# Tuning a nanobody against an Oceanithermus AIG2-like protein

The starting design was a 118-residue nanobody, modelled against a loop-rich patch of a gamma-glutamylcyclotransferase AIG2-like domain-containing protein from Oceanithermus. All structures and outcomes here are computed predictions, untested by experiment.

Target sequence, possibly one domain of the protein: MEVAGVFAYGSLLPGERYHAVARRAGLLRRTPARLEGHRLYALPAGYPAAVPGAGAVEGELFEFRDLEAALRVLDRFEAADGLYRRVVVRVKTPAGVRRAWAYLAEAAAVARRGGVPWPSGRWRGRRA

Starting nanobody: EVQLVESGGGLVQPGGSLTLSCAASGFTVSSYLMAWYRQAPGKKRELVAAILPSGGTNYMDSVKGRFTISRDNAKNSVYLQMNSLRAEDTAVYYCARYTAGPNATVSWGQGTLVTVSS

Here is the predicted structure of the unmutated complex.
Amino acid sequence: MEVAGVFAYGSLLPGERYHAVARRAGLLRRTPARLEGHRLYALPAGYPAAVPGAGAVEGELFEFRDLEAALRVLDRFEAADGLYRRVVVRVKTPAGVRRAWAYLAEAAAVARRGGVPWPSGRWRGRRA
Amino acid sequence: EVQLVESGGGLVQPGGSLTLSCAASGFTVSSYLMAWYRQAPGKKRELVAAILPSGGTNYMDSVKGRFTISRDNAKNSVYLQMNSLRAEDTAVYYCARYTAGPNATVSWGQGTLVTVSS
Repeated sequence: MEVAGVFAYGSLLPGERYHAVARRAGLLRRTPARLEGHRLYALPAGYPAAVPGAGAVEGELFEFRDLEAALRVLDRFEAADGLYRRVVVRVKTPAGVRRAWAYLAEAAAVARRGGVPWPSGRWRGRRA
Repeated sequence: EVQLVESGGGLVQPGGSLTLSCAASGFTVSSYLMAWYRQAPGKKRELVAAILPSGGTNYMDSVKGRFTISRDNAKNSVYLQMNSLRAEDTAVYYCARYTAGPNATVSWGQGTLVTVSS
């Protein structure tokens, strides 16, 4: 199964602080998506982290004009924090299951950063 | 010195309402992730609600739609409005402040008791 794009669940989402980074990376299409088997946390610094665990994370599948080029942009953006690793995951979309890259954290690292459970699994870092 | 002082707890009947307050000193509440936790007898302390510096909020499932976290920057205070209270909401409620960074710390208040009973 081909990797379709990047699963975005936090600051890259529309209306969130860094959505412009995704647009500059060549964002072409967005589809609602759900990452099962993962749990969402809010970091006190103001952005989320997903870790493996019981639960689900709501987000979007981002497809790009040139995925490899987009990943170079996003890897630089996400690597600055030192928290995230890029892994391939399976996400549920209205059109079925797709493979996607996701920037995930480890539970221990989230705990050290003071991660607060975000039970809805849906990131809204700003007041609507 | 960082201080968090909760108030507003008490005895209330099922279906009733209470407003909890957390008066903060030594820091600005809008600059930190602030949260309410609760601890019932024999249970672990659990997240109830959180509010981010940017204003985003989140709630545990069992309180969603009944509880609202908010803050008042002029009074440097965080609130928890609790409506449609149930017996299972009985707990000591704690205000918490999280610092950011690679070694975040949590500051806690002393707690305020909420008892929901007929």

Numbering runs sequentially along each chain, without an antibody scheme. The nanobody's L33, in CDR1, lay against target P44 and V116, and its framework residue L47 covered target V116, P117 and P119. In CDR2, L52 met target W118, W123 and G125, while S54 hydrogen-bonded to the G125 backbone. Binder N58 rested on target W118 and hydrogen-bonded to S120.

From CDR3, Y98 reached target P44, G114 and V116, and A100 met target P44 and A45. Binder A104 leaned on target R113 and shared a backbone hydrogen bond with R112.

## Round 1: G101->D

The CDR3 edit G101->D ranked far lower than the starting design. Glycine had only grazed target R112 and R113, and the aspartate variant could not be placed reliably. An acid near arginines might seem a natural match, so the contacts leave this loss unexplained.

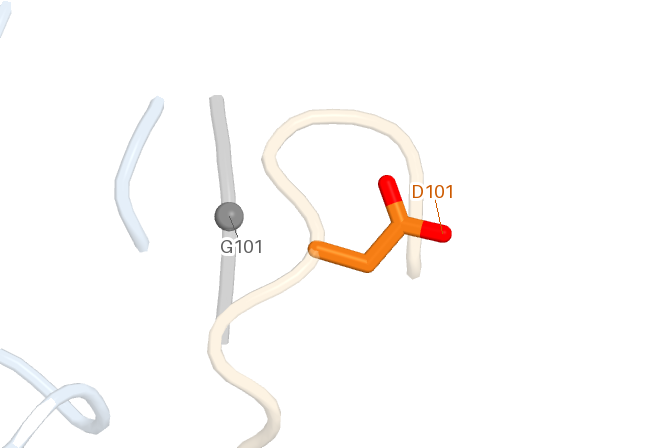
G101->D laid onto the earlier pose, with old side chains gray, new ones orange and target residues blue in the close-ups, though none is near enough to draw here. Only one of the repeated predictions is pictured each time, with dashes for its possible hydrogen bonds; the description keeps to bonds found in a majority of the models.

## Round 2: L33->V

L33->V, in CDR1, made a far poorer predicted binder. Leucine had spanned target P44 and V116, whereas valine yielded no dependable pose. Both are hydrophobic, but the shorter valine probably could not reach across that patch.

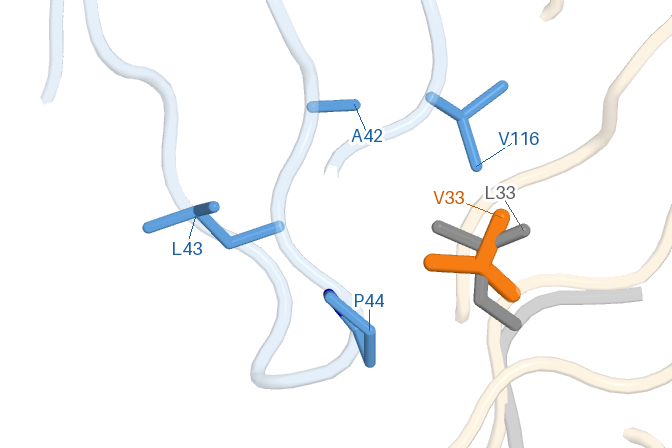
L33->V beside target A42, L43, P44 and V116.

## Round 3: Y98->H

With Y98->H in CDR3, the nanobody ranked far higher and became the best design so far. Histidine still met target P44 and V116 but no longer pressed on G114, and binder A104 eased off target R113. The smaller ring may have fitted more comfortably against the target's backbone.

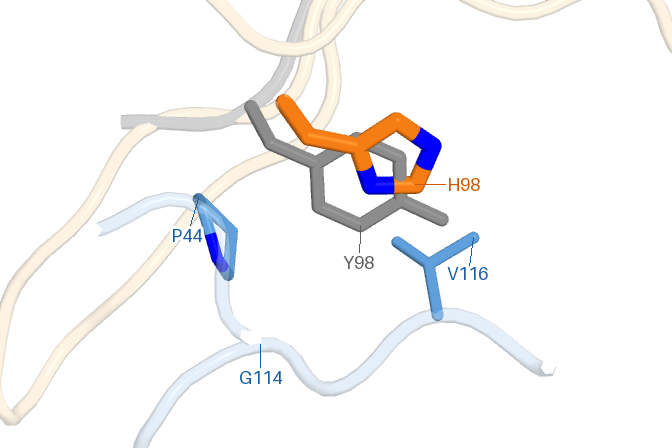
Y98->H with target P44, G114 and V116.

## Round 4: A104->G

Adding A104->G in CDR3 lowered the ranking. Alanine now only skimmed target R112, R113 and G114, while glycine formed a backbone hydrogen bond with R112. Glycine's extra flexibility may have cost more than that bond returned.

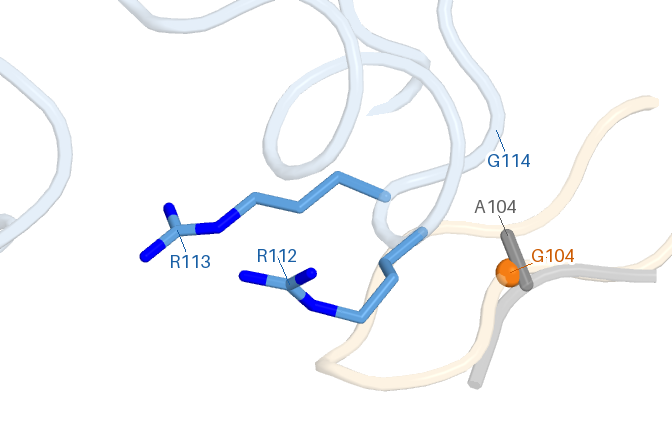
A104->G near target R112, R113 and G114.

## Round 5: G56->Y

G56->Y, in CDR2, left the ranking about level and was not kept. Glycine had made only glancing contact, but tyrosine hydrogen-bonded to target E16 and lay against W118, W123, R124 and R127. Nearby binder residues gained contacts with target R127 and A128 while losing those with G125, so gains and losses may have cancelled.

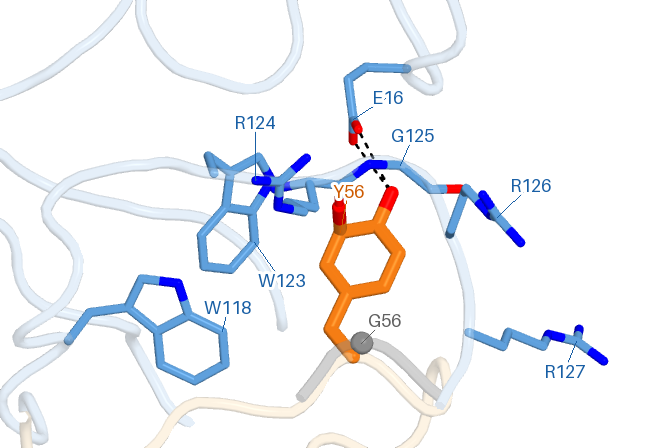
G56->Y among target residues including E16, W118, W123, R124 and R127.

## Round 6: N103->R and A104->G

Together, N103->R and A104->G in CDR3 gave a poorer predicted binder. Asparagine had no lasting target contact, and arginine merely brushed target R112. Glycine again made its backbone bond to R112, again with no overall benefit.

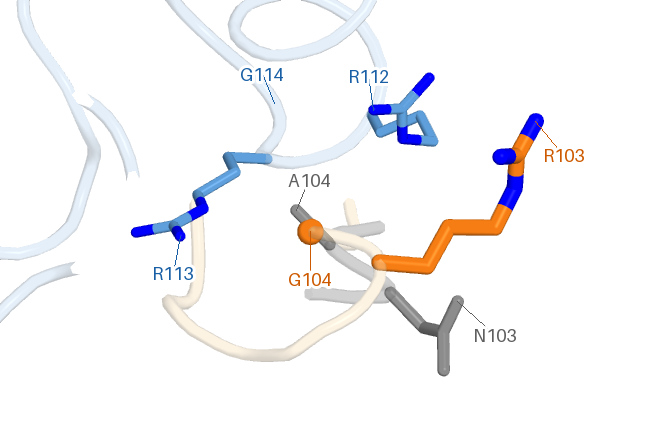
N103->R and A104->G beside target R112, R113 and G114.

## Round 7: N103->R

On its own, N103->R ranked lower too. Neither side chain engaged the target steadily, though binder L52 and S54 lost their hold on target G125. Added positive charge may be unwelcome near this arginine-rich site.

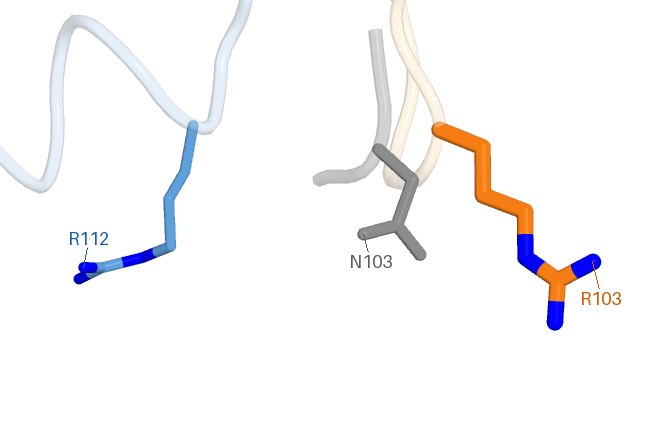
N103->R with target R112.

## Round 8: A50->Y

The ranking fell sharply with A50->Y in CDR2. Alanine had sat just within reach of target W118, and tyrosine left the complex without a reliable pose. There was probably too little room for a large ring.

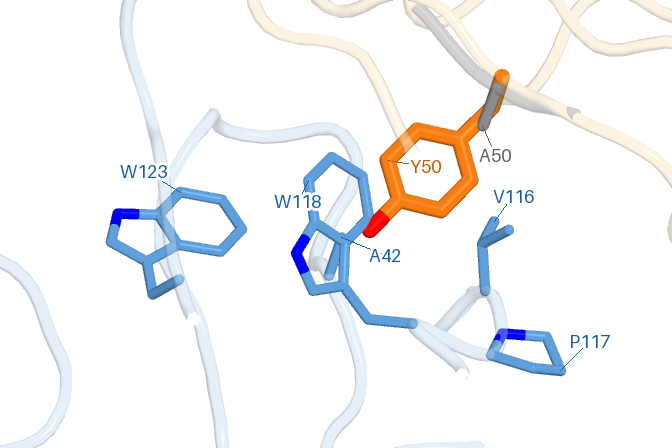
A50->Y laid onto the earlier pose, with target A42, V116, P117, W118 and W123.

## Round 9: P53->R and G101->N

Pairing P53->R in CDR2 with G101->N in CDR3 produced a better predicted binder, and both joined H98 in the best design so far. Arginine grazed target P44 where proline had no steady contact, while asparagine gave up glycine's faint touch on target R112 and R113.

The larger changes lay elsewhere. Binder L33 gained target A42, binder A50 gained V116, and binder T57 formed a backbone hydrogen bond with R126. The CDR2 contacts with target G125 disappeared, as did H98's packing against P44. The interface seems to have resettled, but neither edit can be credited alone.

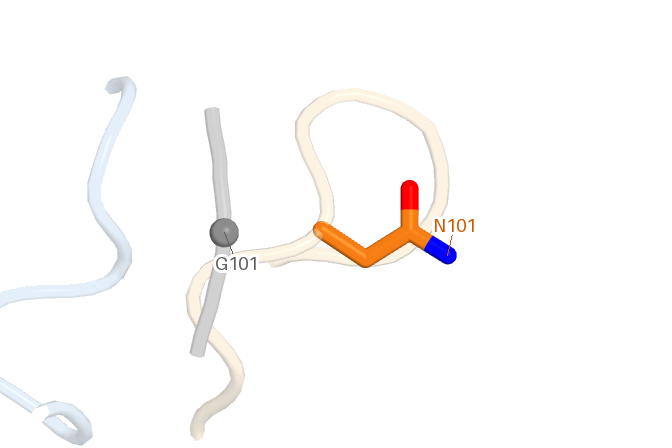
G101->N, with no target residue near enough to draw.

## Round 10: R53->P and N58->G

R53->P and N58->G, both in CDR2, ranked far lower. Position 53 stayed marginal to target P44, but glycine lost asparagine's hydrogen bonds to target S120 and most of its contact with W118. Binder L47, A50 and T57 also lost contacts. Removing the asparagine side chain is a plausible cause, though it was never tried alone.

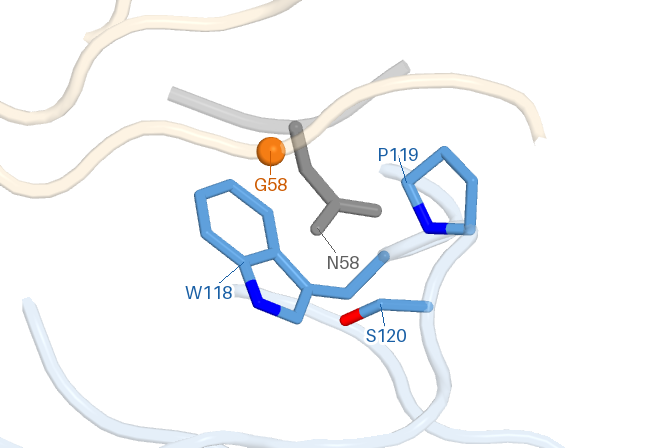
N58->G beside target W118, P119 and S120.

## Round 11: L52->F

A far poorer predicted binder came from L52->F in CDR2. Leucine had nestled against target W118 and W123, and the phenylalanine variant had no trustworthy placement. Aromatic rings often pair well with tryptophan, but this one was probably too bulky or rigid for the space.

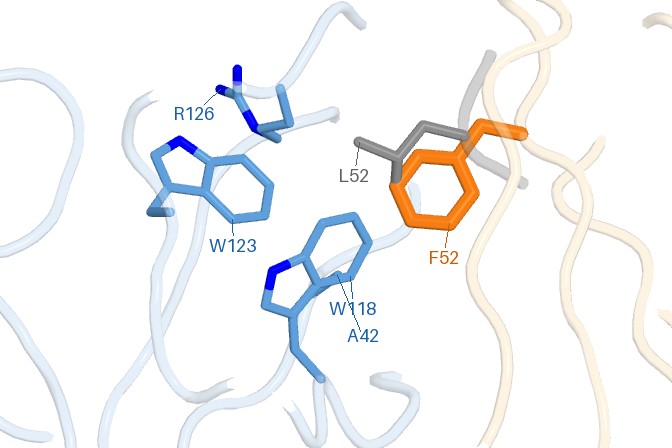
L52->F with target A42, W118, W123 and R126.

## Round 12: S54->G and T99->R

Combining S54->G in CDR2 with T99->R in CDR3 lowered the ranking. Both original residues had touched the target only lightly. Glycine made a backbone hydrogen bond to target R127, and arginine skimmed target P44.

CDR3 gained packing on target P44 and A45, but binder L33 lost A42, binder A50 lost V116, and H98 lost a hydrogen bond it had by then formed with the target's G114 backbone. That trade may explain the drop, though the two edits cannot be separated.

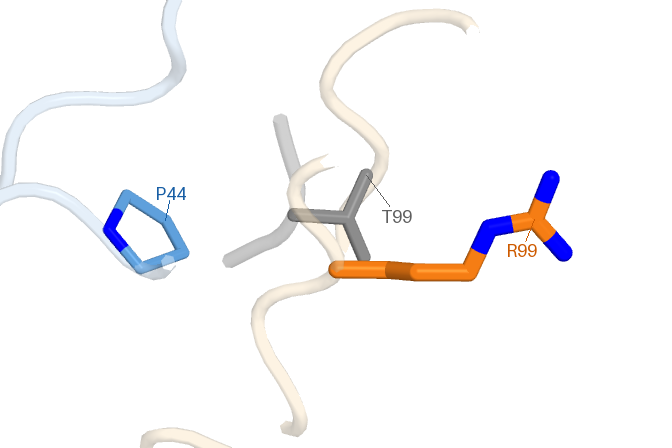
T99->R near target P44.

## Round 13: S54->D

S54->D, in CDR2, ranked higher and was carried into the best design so far. Where serine had scarcely reached target R127, aspartate lay against it and formed salt bridges with both R126 and R127. Matching a negative charge to those neighbouring arginines likely explains the gain.

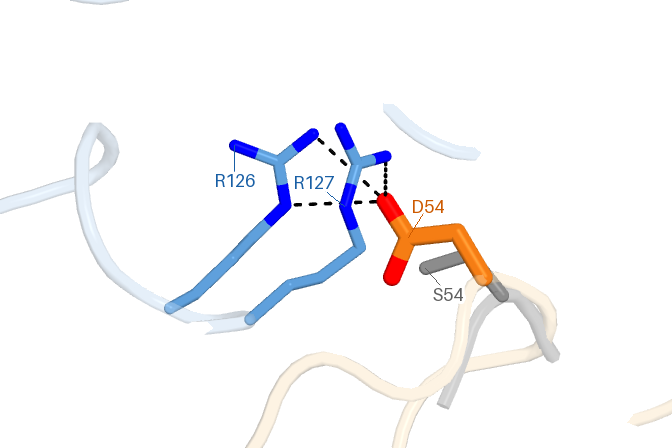
S54->D with target R126 and R127.

## Round 14: G56->Y

Tried again with D54 present, G56->Y made a poorer predicted binder. Glycine had lightly touched target W118, R126 and R127, whereas tyrosine rested on R124. Binder D54 also switched to R124, abandoning R126 and R127. The once neutral edit apparently now had valuable salt bridges to disrupt.

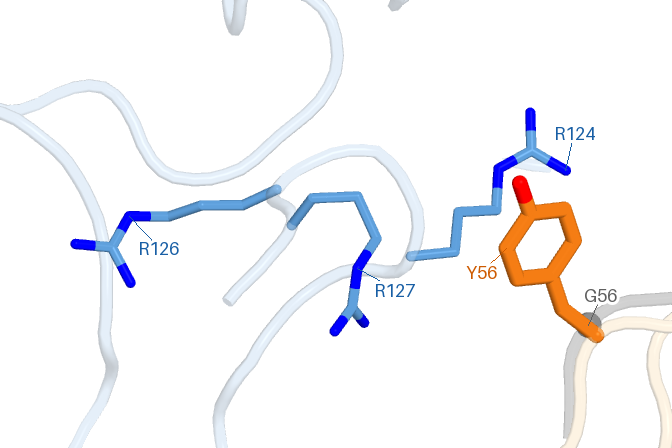
G56->Y beside target R124, R126 and R127.

## Round 15: H98->M

H98->M, in CDR3, sent the ranking far lower. Histidine had hydrogen-bonded to the target's G114 backbone and leaned on V116, while methionine gave no reliable pose. A flexible, nonpolar chain presumably replaced neither the ring's shape nor its hydrogen bond.

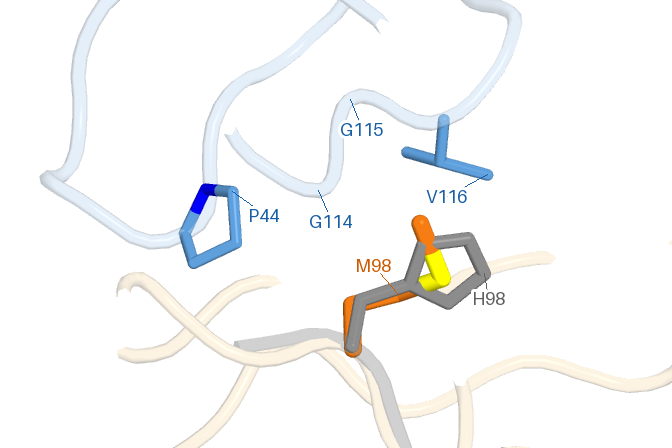
H98->M laid onto the earlier pose, with target P44, G114, G115 and V116.

## Round 16: A100->D

After A100->D in CDR3, the ranking was essentially unchanged, so alanine stayed. It had been only grazing target P44, R112 and R113. Aspartate settled against R113 without a salt bridge, which may be why its charge added little.

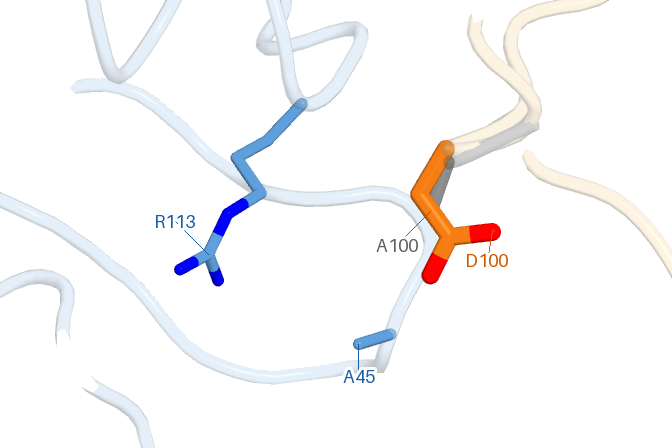
A100->D near target A45 and R113.

## Round 17: G56->N

G56->N, in CDR2, yielded a far poorer predicted binder. Asparagine replaced glycine's faint contacts with packing and a hydrogen bond on target R126, but binder D54 lost its salt bridges to R126 and R127. As in round 14, a side chain here seemed to displace a more useful interaction.

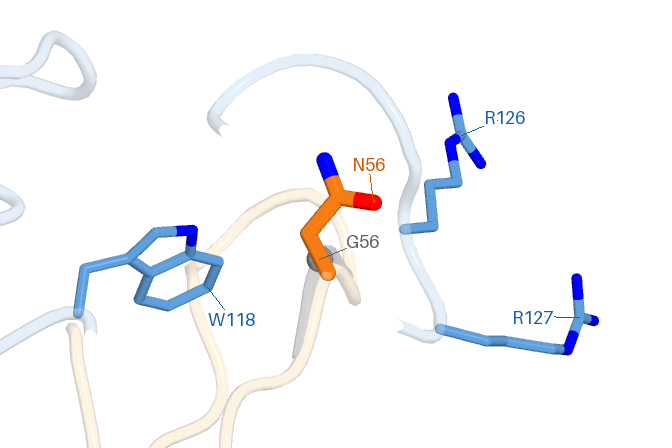
G56->N with target W118, R126 and R127.

## Round 18: D54->G and H98->T

With D54->G in CDR2 and H98->T in CDR3, the design ranked far lower and could not be placed with confidence. The edits removed both the acid paired with target R126 and R127 and the ring that met target G114 and V116. Either loss could have contributed.

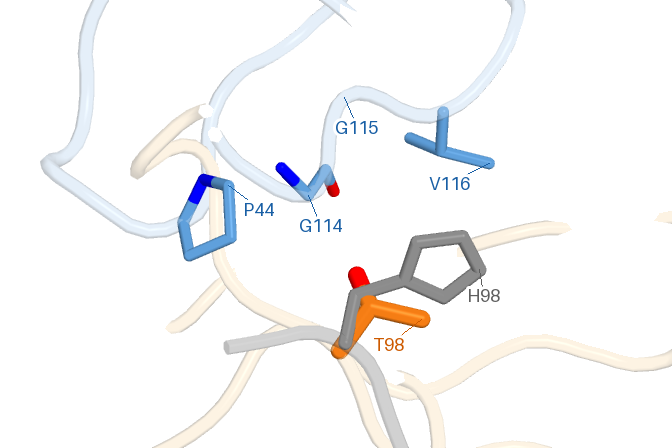
H98->T laid onto the earlier pose, beside target P44, G114, G115 and V116.

## The final design and what the target wants

The best design overall came from round 13. It carried P53->R, S54->D, Y98->H and G101->N, ranked far higher than the start, and had a confidently predicted interface.

Final nanobody: EVQLVESGGGLVQPGGSLTLSCAASGFTVSSYLMAWYRQAPGKKRELVAAILRDGGTNYMDSVKGRFTISRDNAKNSVYLQMNSLRAEDTAVYYCARHTANPNATVSWGQGTLVTVSS

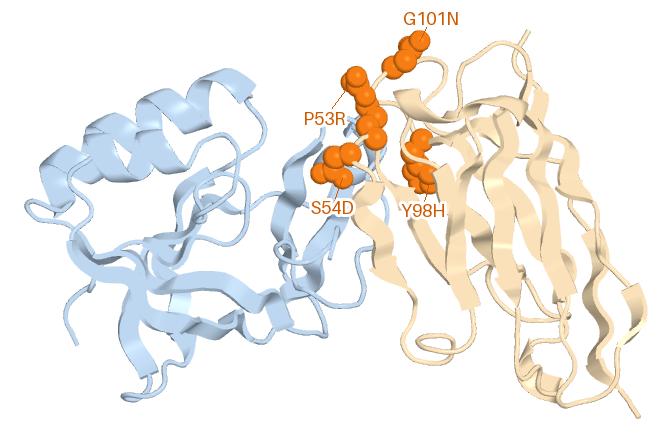
The final complex, with the target pale blue, the binder pale orange and side chains that differ from the start as orange spheres.

The predictions favor a closely fitted hydrophobic core. On the binder, that means L33 against target A42, P44 and V116, L47 over target V116, P117 and P119, a small A50 at target V116, and L52 against target W118 and W123. Shortening L33 or putting an aromatic ring at binder position 50 or 52 was heavily penalized.

Around that core, they favor well-placed polar groups. Binder H98 offers a compact ring to target V116 and a hydrogen bond to the G114 backbone. Binder N58 supplies an amide for target S120 while resting on W118. Binder D54 pairs its negative charge with target R126 and R127, alongside a backbone bond from binder T57 to R126.

With D54 present, the predictions favor keeping glycine at binder position 56, and in CDR3 they argue against methionine at 98, aspartate at 101, arginine at 103 and glycine at 104. Above all, they favor preserving the core fit and the salt bridges over simply adding contacts.